Engineer: How does a small protein grip a helical surface that mixes arginines and an aspartate with aromatic and nonpolar side chains? The target is the CRISPR system Cms protein Csm2, from Clostridia.

Target sequence: MIGAIKSINLKKNKGVIILLNSGIRDKSNEAKIKQYEFDQRSLVRNLRFNDLCDRFADIDVEFNAQPNSRKVEIITRVFENESSKFFRLNVLALNKDKYDEFCEHAESYANRLKLGEVTTSMIRRIYSRIMSAQNVTDVKMLRPHFAYLSGRNEDKYILRGFMALLDDLVRSMEIDNKKHLNNFKQFMEAIVAYRKYVGDDK

Starting minibinder: MTEKKEELEYVDRIMDQMERLGAKSPESFKLALKAWNEIFEVVEKHGEDGNYAALRREVQRVLFEFLNEVKEVEERKQ

The predicted pose of the binder on its target:
């Protein structure tokens, strides 16, 4: 099964994985959203709790659950979210022949944000500030804003991953490159649009 | 925990006000960017020491300075 890290409590050595394919297509059936608890015994010997606590990366996990339980038996693999990886490689210089693939990743990532309880209101606040920027320098001056939002939401790992993605994209932008600016704004428009499309978490 | 959350929600409303005023021109938007960064420093400082009265005073000082700077920019354009 593939899930995202929803939360980690370092003091109790416990965490929550949310199943990425659960309940995302049927908003009225949110009771089908599946969360799995894990602790230190769920980690294979070469994984540490701190490897899962990277609040600045979009991490997915492959895991098995205990029979008839919402408890993780074992986490077998830790990897970067595929949509996050696609965006870091492609957004600033998005090729038209990848546009359908981009839209599929934007919808998938919007579902991930919904599962992580990242609301449309929260996304729109940062979106409107990005859209008010006139140039790349203005957008780079928003990087402390991404860090601020992450620091205020210590328990929302998926939101922190989203802020880290924004920071990586903005850091990679060239100062006088209006194509980078326009493509970043288009990316934010797509995320807002698809987050509305997949609905609220109620 | 509840007092901290309420004060941070107040800070959010102040930053939203700065955004609305900053959106009037490129010059005022740069003033908003500066003011937001000052607010982040205030929140970090008083989040650590728990002095929420000082947090509110410092946020209000940053807002007051921002409003004066925006007023000067608006007057120069008229």
């Amino acid at each position: 099964m593939i899930g995202a890290i929803k939360s980690i409590n370092l003091k109790k050595n416990k965490g929550v994985i949310i199943l990425l394919n659960s309940g995302i297509r049927d908003k009225s059936n949110e009771a089908k959203i599946k969360q799995y608890e894990f602790d230190q015994r769920s980690l294979v010997r070469n994984l540490r709790f701190n490897d899962l606590c990277d609040r600045f990366a979009d991490i997915d996990v492959e895991f098995n659950a205990q029979p008839n339980s919402r408890k993780v038996e074992i986490i077998t693999r830790v990897f970067e979210n595929e949509s996050s990886k696609f965006f870091r490689l492609n957004v600033l210089a998005l090729n038209k022949d990848k546009y359908d693939e981009f839209c599929e990743h934007a919808e998938s990532y919007a579902n991930r944000l919904k599962l992580g309880e990242v609301t449309t209101s929260m996304i729109r606040r940062i979106y409107s500030r990005i859209m008010s920027a006139q140039n790349v320098t203005d957008v780079k001056m928003l990087r402390p804003h991404f860090a601020y939002l992450s620091g205020r939401n210590e328990d929302k790992y998926i939101l922190r991953g989203f802020m880290a993605l924004l920071d990586d994209l903005v850091r990679s932008m060239e100062i006088d490159n209006k194509k980078h600016l326009n493509n970043f704004k288009q990316f934010m428009e797509a995320i807002v649009a698809y987050r509305k499309y997949v609905g609220d978490d109620k | 925990m509840t007092e901290k959350k309420e004060e941070l929600e107040y800070v959010d409303r102040i930053m939203d006000q700065m955004e609305r005023l900053g959106a009037k021109s490129p010059e005022s938007f740069k003033l908003a960017l500066k003011a937001w960064n000052e607010i982040f420093e205030v929140v970090e400082k008083h989040g650590e020491d728990g002095n929420y009265a000082a947090l509110r005073r410092e946020v209000q000082r940053v807002l007051f300075e921002f409003l004066n700077e925006v007023k000067e920019v608006e007057e120069r354009k008229q």

Analyst: Every structure here is a model, and every binding outcome a prediction drawn from it, not a measurement. The binder has 78 residues, so any residue numbered higher is the target's.

Engineer: Claim: with Glu19Gln, Lys30Ala and Asn37His, the binder beats the starting design. Agree or disagree?

Analyst: Disagree; predicted binding is far worse. Originally, Glu19 forms a salt bridge with Arg129, Lys30 forms one with Asp138, and Asn37 touches Pro144. The variant has no reliable placement. Losing the charges may matter, but no change is isolated.

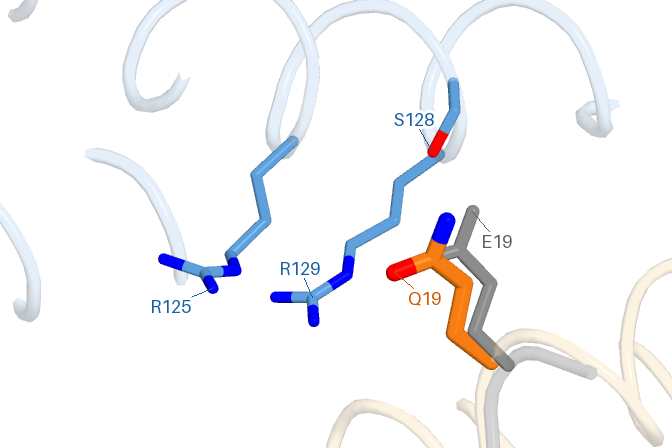
Glu19Gln overlaid on the earlier pose near Arg125, Ser128 and Arg129, with the old side chain gray, the new orange and target residues blue. Only one of the repeated predictions is pictured each time, with dashes for its possible hydrogen bonds; the description keeps to bonds found in a majority of the models.

Engineer: Do Leu8Tyr, Phe29Tyr and Lys30Arg weaken or strengthen binding?

Analyst: They strengthen predicted binding, making this the running best. Position 8 still touches Arg152, and Arg30 keeps the bridge to Asp138. Tyr29 retains the packing against Ser132, Ala133 and Asp138 and adds a hydrogen bond to Arg129's backbone, so its hydroxyl may contribute.

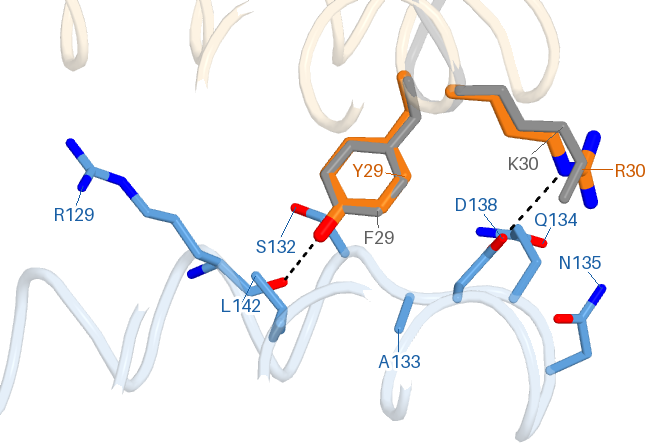
Phe29Tyr and Lys30Arg beside Arg129, Ser132, Ala133 and Asp138.

Engineer: If Glu19Asp is made, does binding suffer?

Analyst: Yes, it is predicted to suffer. Glu19 hydrogen-bonds to Ser128 and pairs with Arg129. With the shorter aspartate, the binder sits differently and position 19 pairs with Lys196 instead.

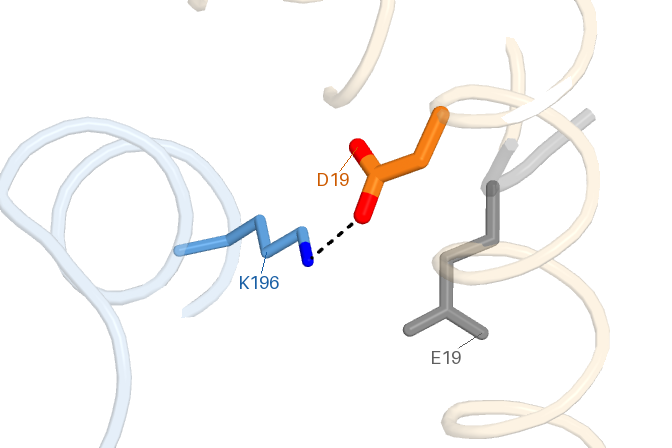
Glu19Asp near Lys196, with the old binder overlaid on the new pose.

Engineer: Claim: Met15Phe improves on the running best. Agree?

Analyst: Disagree; modelled binding is far worse. Met15 rests against Arg129, while the variant finds no dependable pose. A rigid ring may fit poorly among the present neighbors.

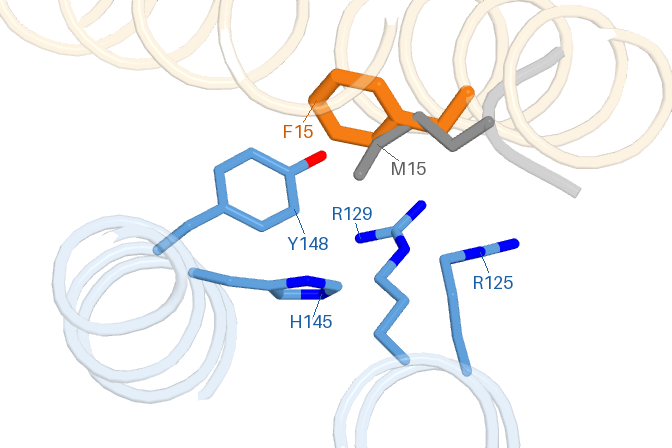
Met15Phe near Arg129, His145 and Tyr148.

Engineer: Do Met15Leu, Asp16Glu and Ala32Ser weaken or strengthen binding?

Analyst: They greatly weaken predicted binding. Position 15 moves from Arg129 to Tyr148, and Ser32 gains a hydrogen bond to Arg129. However, position 16 now bridges only Arg125, dropping Arg129, and Glu19 loses its hydrogen bond and salt bridge. Those polar losses may outweigh the gains.

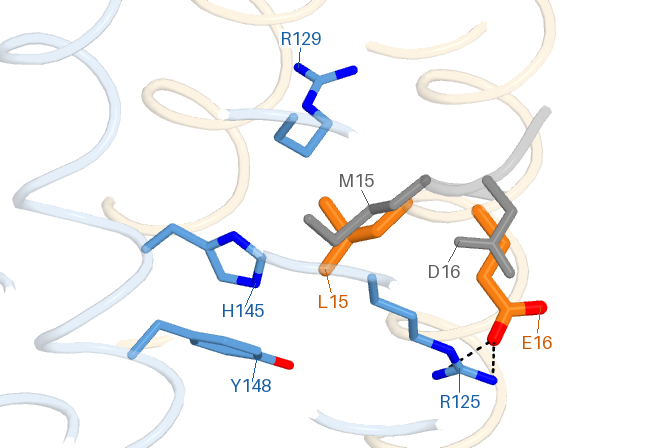
Asp16Glu and Met15Leu near Arg125, Arg129 and Tyr148.

Engineer: With Met15Phe, Ala32Ser, Trp36Met and Phe40Ile, does binding suffer?

Analyst: No, computed binding improves, and this becomes the running best. Phe15 meets Tyr148, Met36 keeps Arg129 but trades Leu142 for His145, and Ile40 preserves contact with Pro144, His145 and Tyr148. Ser32 makes no lasting contact. Asn37 gains hydrogen bonds to His145 and Met141's backbone, though Asp16 loses its Arg129 bridge. Smaller residues at 36 and 40 may make room for the ring that fares badly alone.

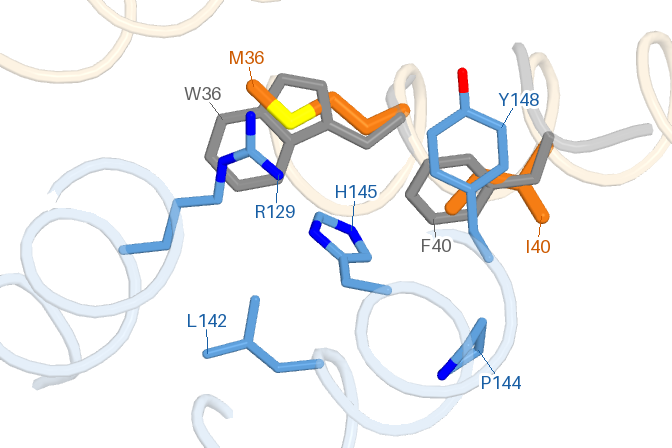
Phe40Ile and Trp36Met near Arg129, Pro144, His145 and Tyr148.

Engineer: Claim: Phe15Arg makes a better binder. Agree?

Analyst: Disagree; expected binding is far worse. Phe15 lies against Tyr148, and the variant cannot be placed with confidence. Nearby target arginines plausibly repel the added positive charge.

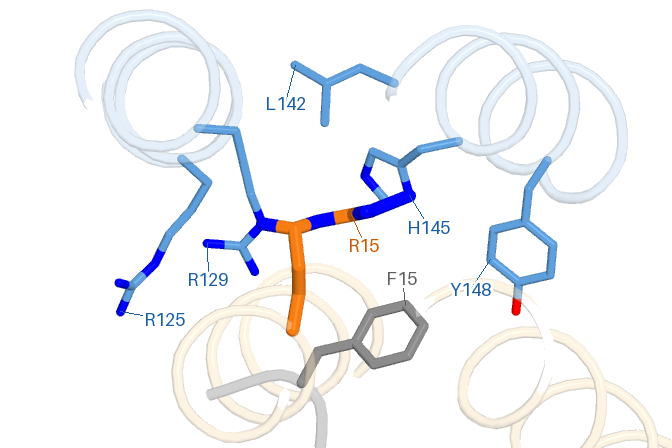
Phe15Arg near Arg125, Arg129 and Tyr148.

Engineer: Does Glu19Lys weaken or strengthen binding?

Analyst: It sharply weakens predicted binding. Glu19 engages Ser128 and Arg129, whereas lysine yields no settled pose, probably because like charges replace a salt bridge.

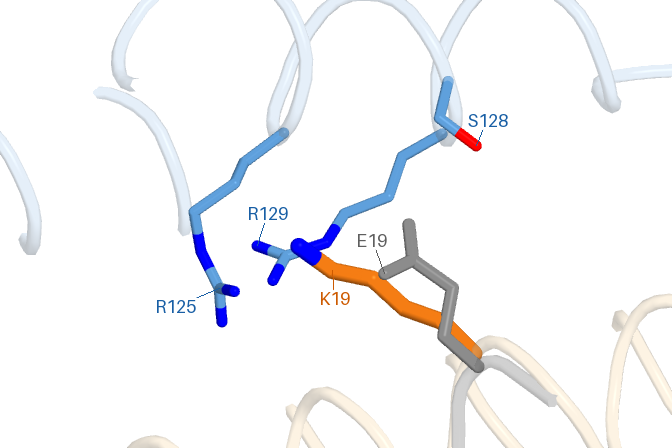
Glu19Lys overlaid on the earlier pose near Ser128 and Arg129.

Engineer: If Tyr8Arg, Met36Ile and Asn37Gln are made, does binding suffer?

Analyst: Yes, severely in the prediction. These changes disturb Tyr8's packing against Tyr148 and Arg152, Met36's against Arg129 and His145, and Asn37's hydrogen bonds. No trustworthy pose emerges, and the blame cannot be divided.

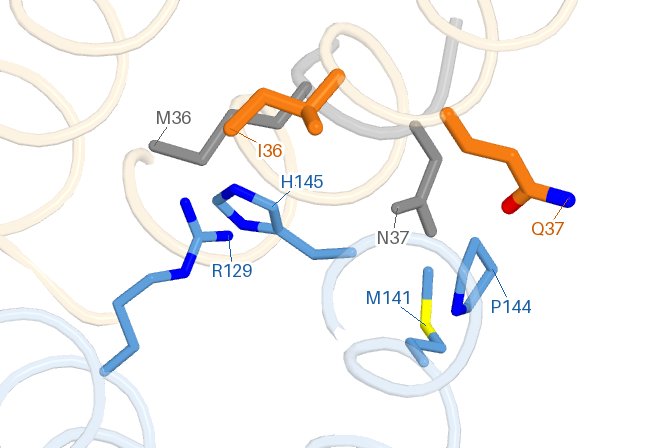
Asn37Gln and Met36Ile near Arg129, Met141, Pro144 and His145.

Engineer: Claim: Tyr8Glu, Ile40Phe and Val43Trp together beat the running best. Agree?

Analyst: Disagree; modelled binding is much worse. Glu8 gains a salt bridge to Arg152 but gives up Tyr148. Positions 40 and 43 keep their partners, while Asn37 loses its bond to His145. Extra bulk may distort that region, and the new charge pair does not rescue the combination.

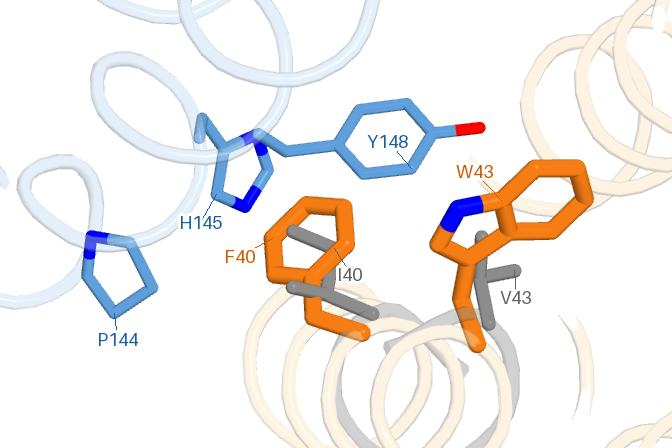
Ile40Phe and Val43Trp near Pro144, His145 and Tyr148.

Engineer: Does Arg30Tyr weaken or strengthen binding?

Analyst: It greatly weakens computed binding. Arg30 lies against Asp138 and pairs with its charge. Neutral tyrosine cannot supply that bridge, which may explain why the variant's placement is uncertain.

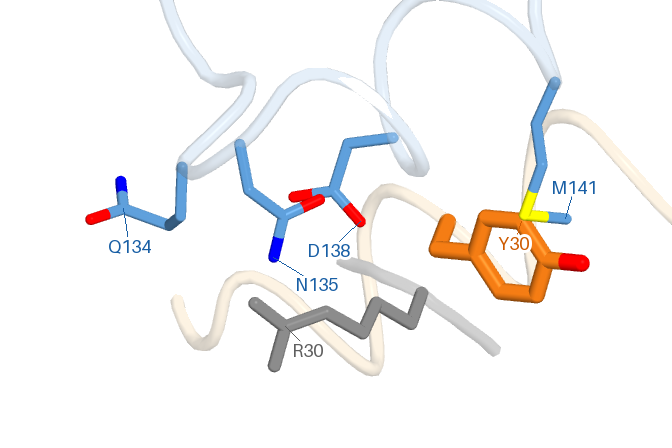
Arg30Tyr overlaid on the earlier pose near Asn135 and Asp138.

Engineer: If Tyr8Leu is made, does binding suffer?

Analyst: Yes, predicted binding drops. Tyrosine touches both Tyr148 and Arg152, but leucine reaches only Arg152. This single change suggests that the ring helps by spanning the two.

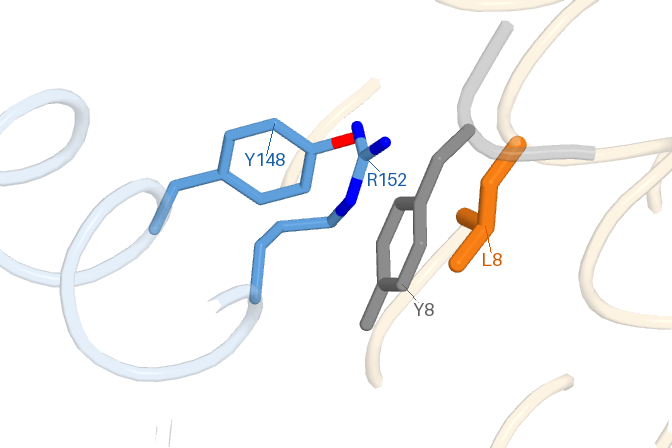
Tyr8Leu beside Tyr148 and Arg152.

Engineer: Claim: Asp12Met, Phe15Trp, Pro26Gly and Ile40Ser give a better binder. Agree?

Analyst: Disagree; it is predicted to bind far worse, with no convincing pose. Methionine cannot replace Asp12's bridge to Arg152, tryptophan enlarges the ring against Tyr148, glycine removes the proline touching Gln134, and serine offers less nonpolar surface to Pro144, His145 and Tyr148. Any of these could contribute.

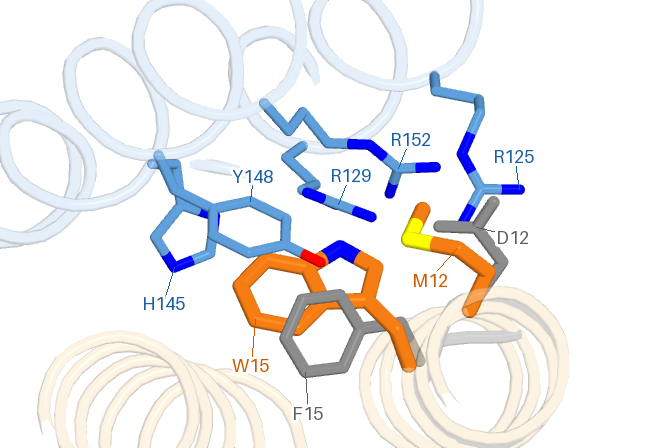
Phe15Trp and Asp12Met overlaid on the earlier pose near Arg125, Tyr148 and Arg152.

Engineer: Do Phe15His, Tyr29Arg, Arg30Asn and Ile40Val weaken or strengthen binding?

Analyst: They weaken modelled binding drastically, leaving the pose unresolved. The hydroxyl that bonds to Arg129's backbone and the charge that pairs with Asp138 both disappear, and two side chains touching Tyr148 shrink. Their separate effects are unknown.

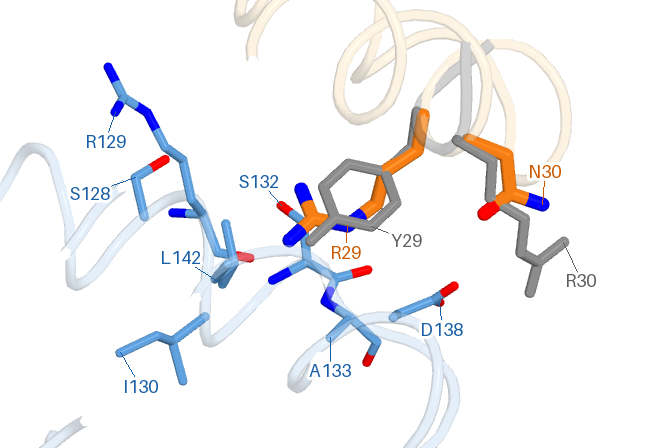
Tyr29Arg and Arg30Asn overlaid on the earlier pose near Arg129, Ser132 and Asp138.

Engineer: If Asn37Val is made, does binding suffer?

Analyst: Yes, predicted binding falls steeply. Valine still touches Pro144, and Phe15 picks up His145, but position 37's hydrogen bonds to His145 and Met141's backbone vanish. Nonpolar contact apparently cannot stand in for that amide.

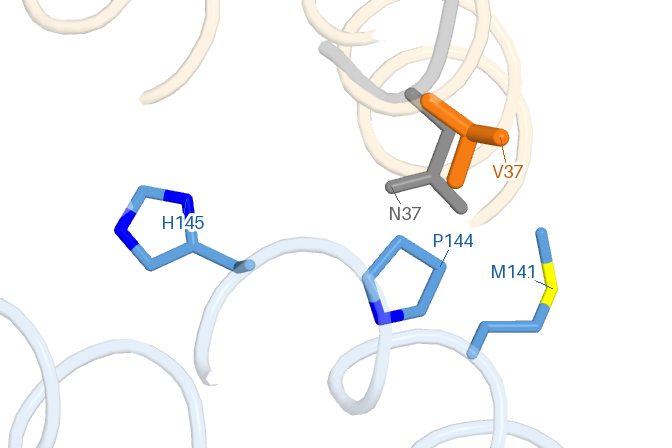
Asn37Val beside Met141, Pro144 and His145.

Engineer: Claim: Glu19Asp improves the present running best. Agree?

Analyst: Agree; it is predicted to bind better, and the change is kept. Asp19 gives up the hydrogen bond to Ser128 but retains the salt bridge to Arg129 and now packs against it. The same change hurts before positions 15, 32, 36 and 40 are altered, so the preferred length seems to depend on the surroundings.

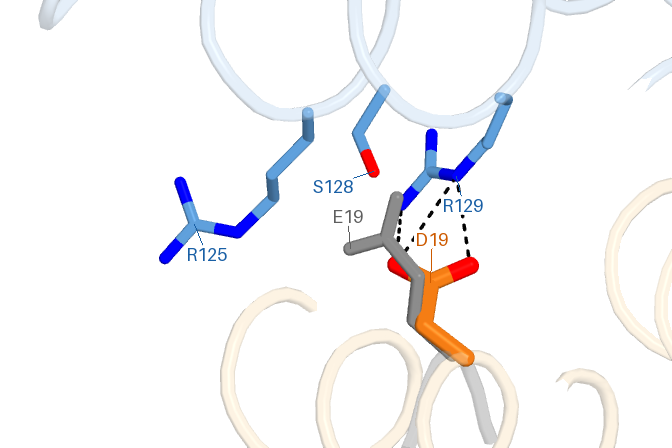
Glu19Asp beside Arg125, Ser128 and Arg129.

Engineer: Which design is best overall?

Analyst: That last one, with far better predicted binding than the start. It carries Leu8Tyr, Met15Phe, Glu19Asp, Phe29Tyr, Lys30Arg, Ala32Ser, Trp36Met and Phe40Ile.

Final sequence: MTEKKEEYEYVDRIFDQMDRLGAKSPESYRLSLKAMNEIIEVVEKHGEDGNYAALRREVQRVLFEFLNEVKEVEERKQ

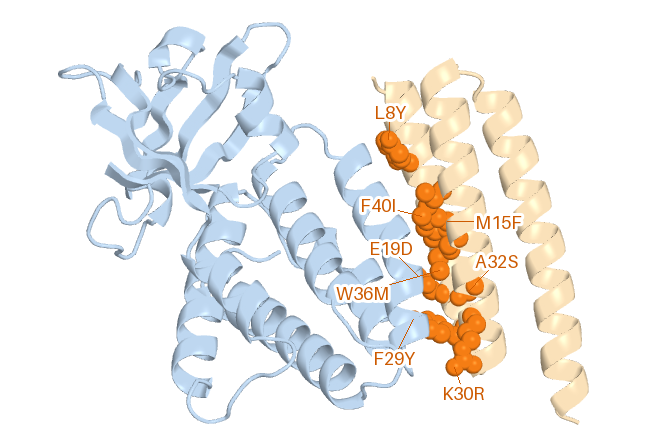
The final complex, with the target pale blue, the binder pale orange and side chains that differ from the start as orange spheres.

Engineer: What does this target want from a binder?

Analyst: On the binder's first helix, the predictions favor aspartates at 12, 16 and 19, facing the target's Arg152, Arg125 and Arg129, and tyrosine at 8, spanning Tyr148 and Arg152. Phe15 is favored only in a combination that shrinks 36 and 40, and has no steady contact in the final model.

On the second helix, they favor Tyr29 bonding to Arg129's backbone, a positive charge at 30 for Asp138, and Asn37 bonding to Met141's backbone and His145. Moderately sized nonpolar residues at 33, 36, 40 and 43 supply the packing.

They argue against positive charge at 15 or 19, an uncharged residue at 30, replacing Asn37 and, less certainly, crowding 40 and 43 with large rings.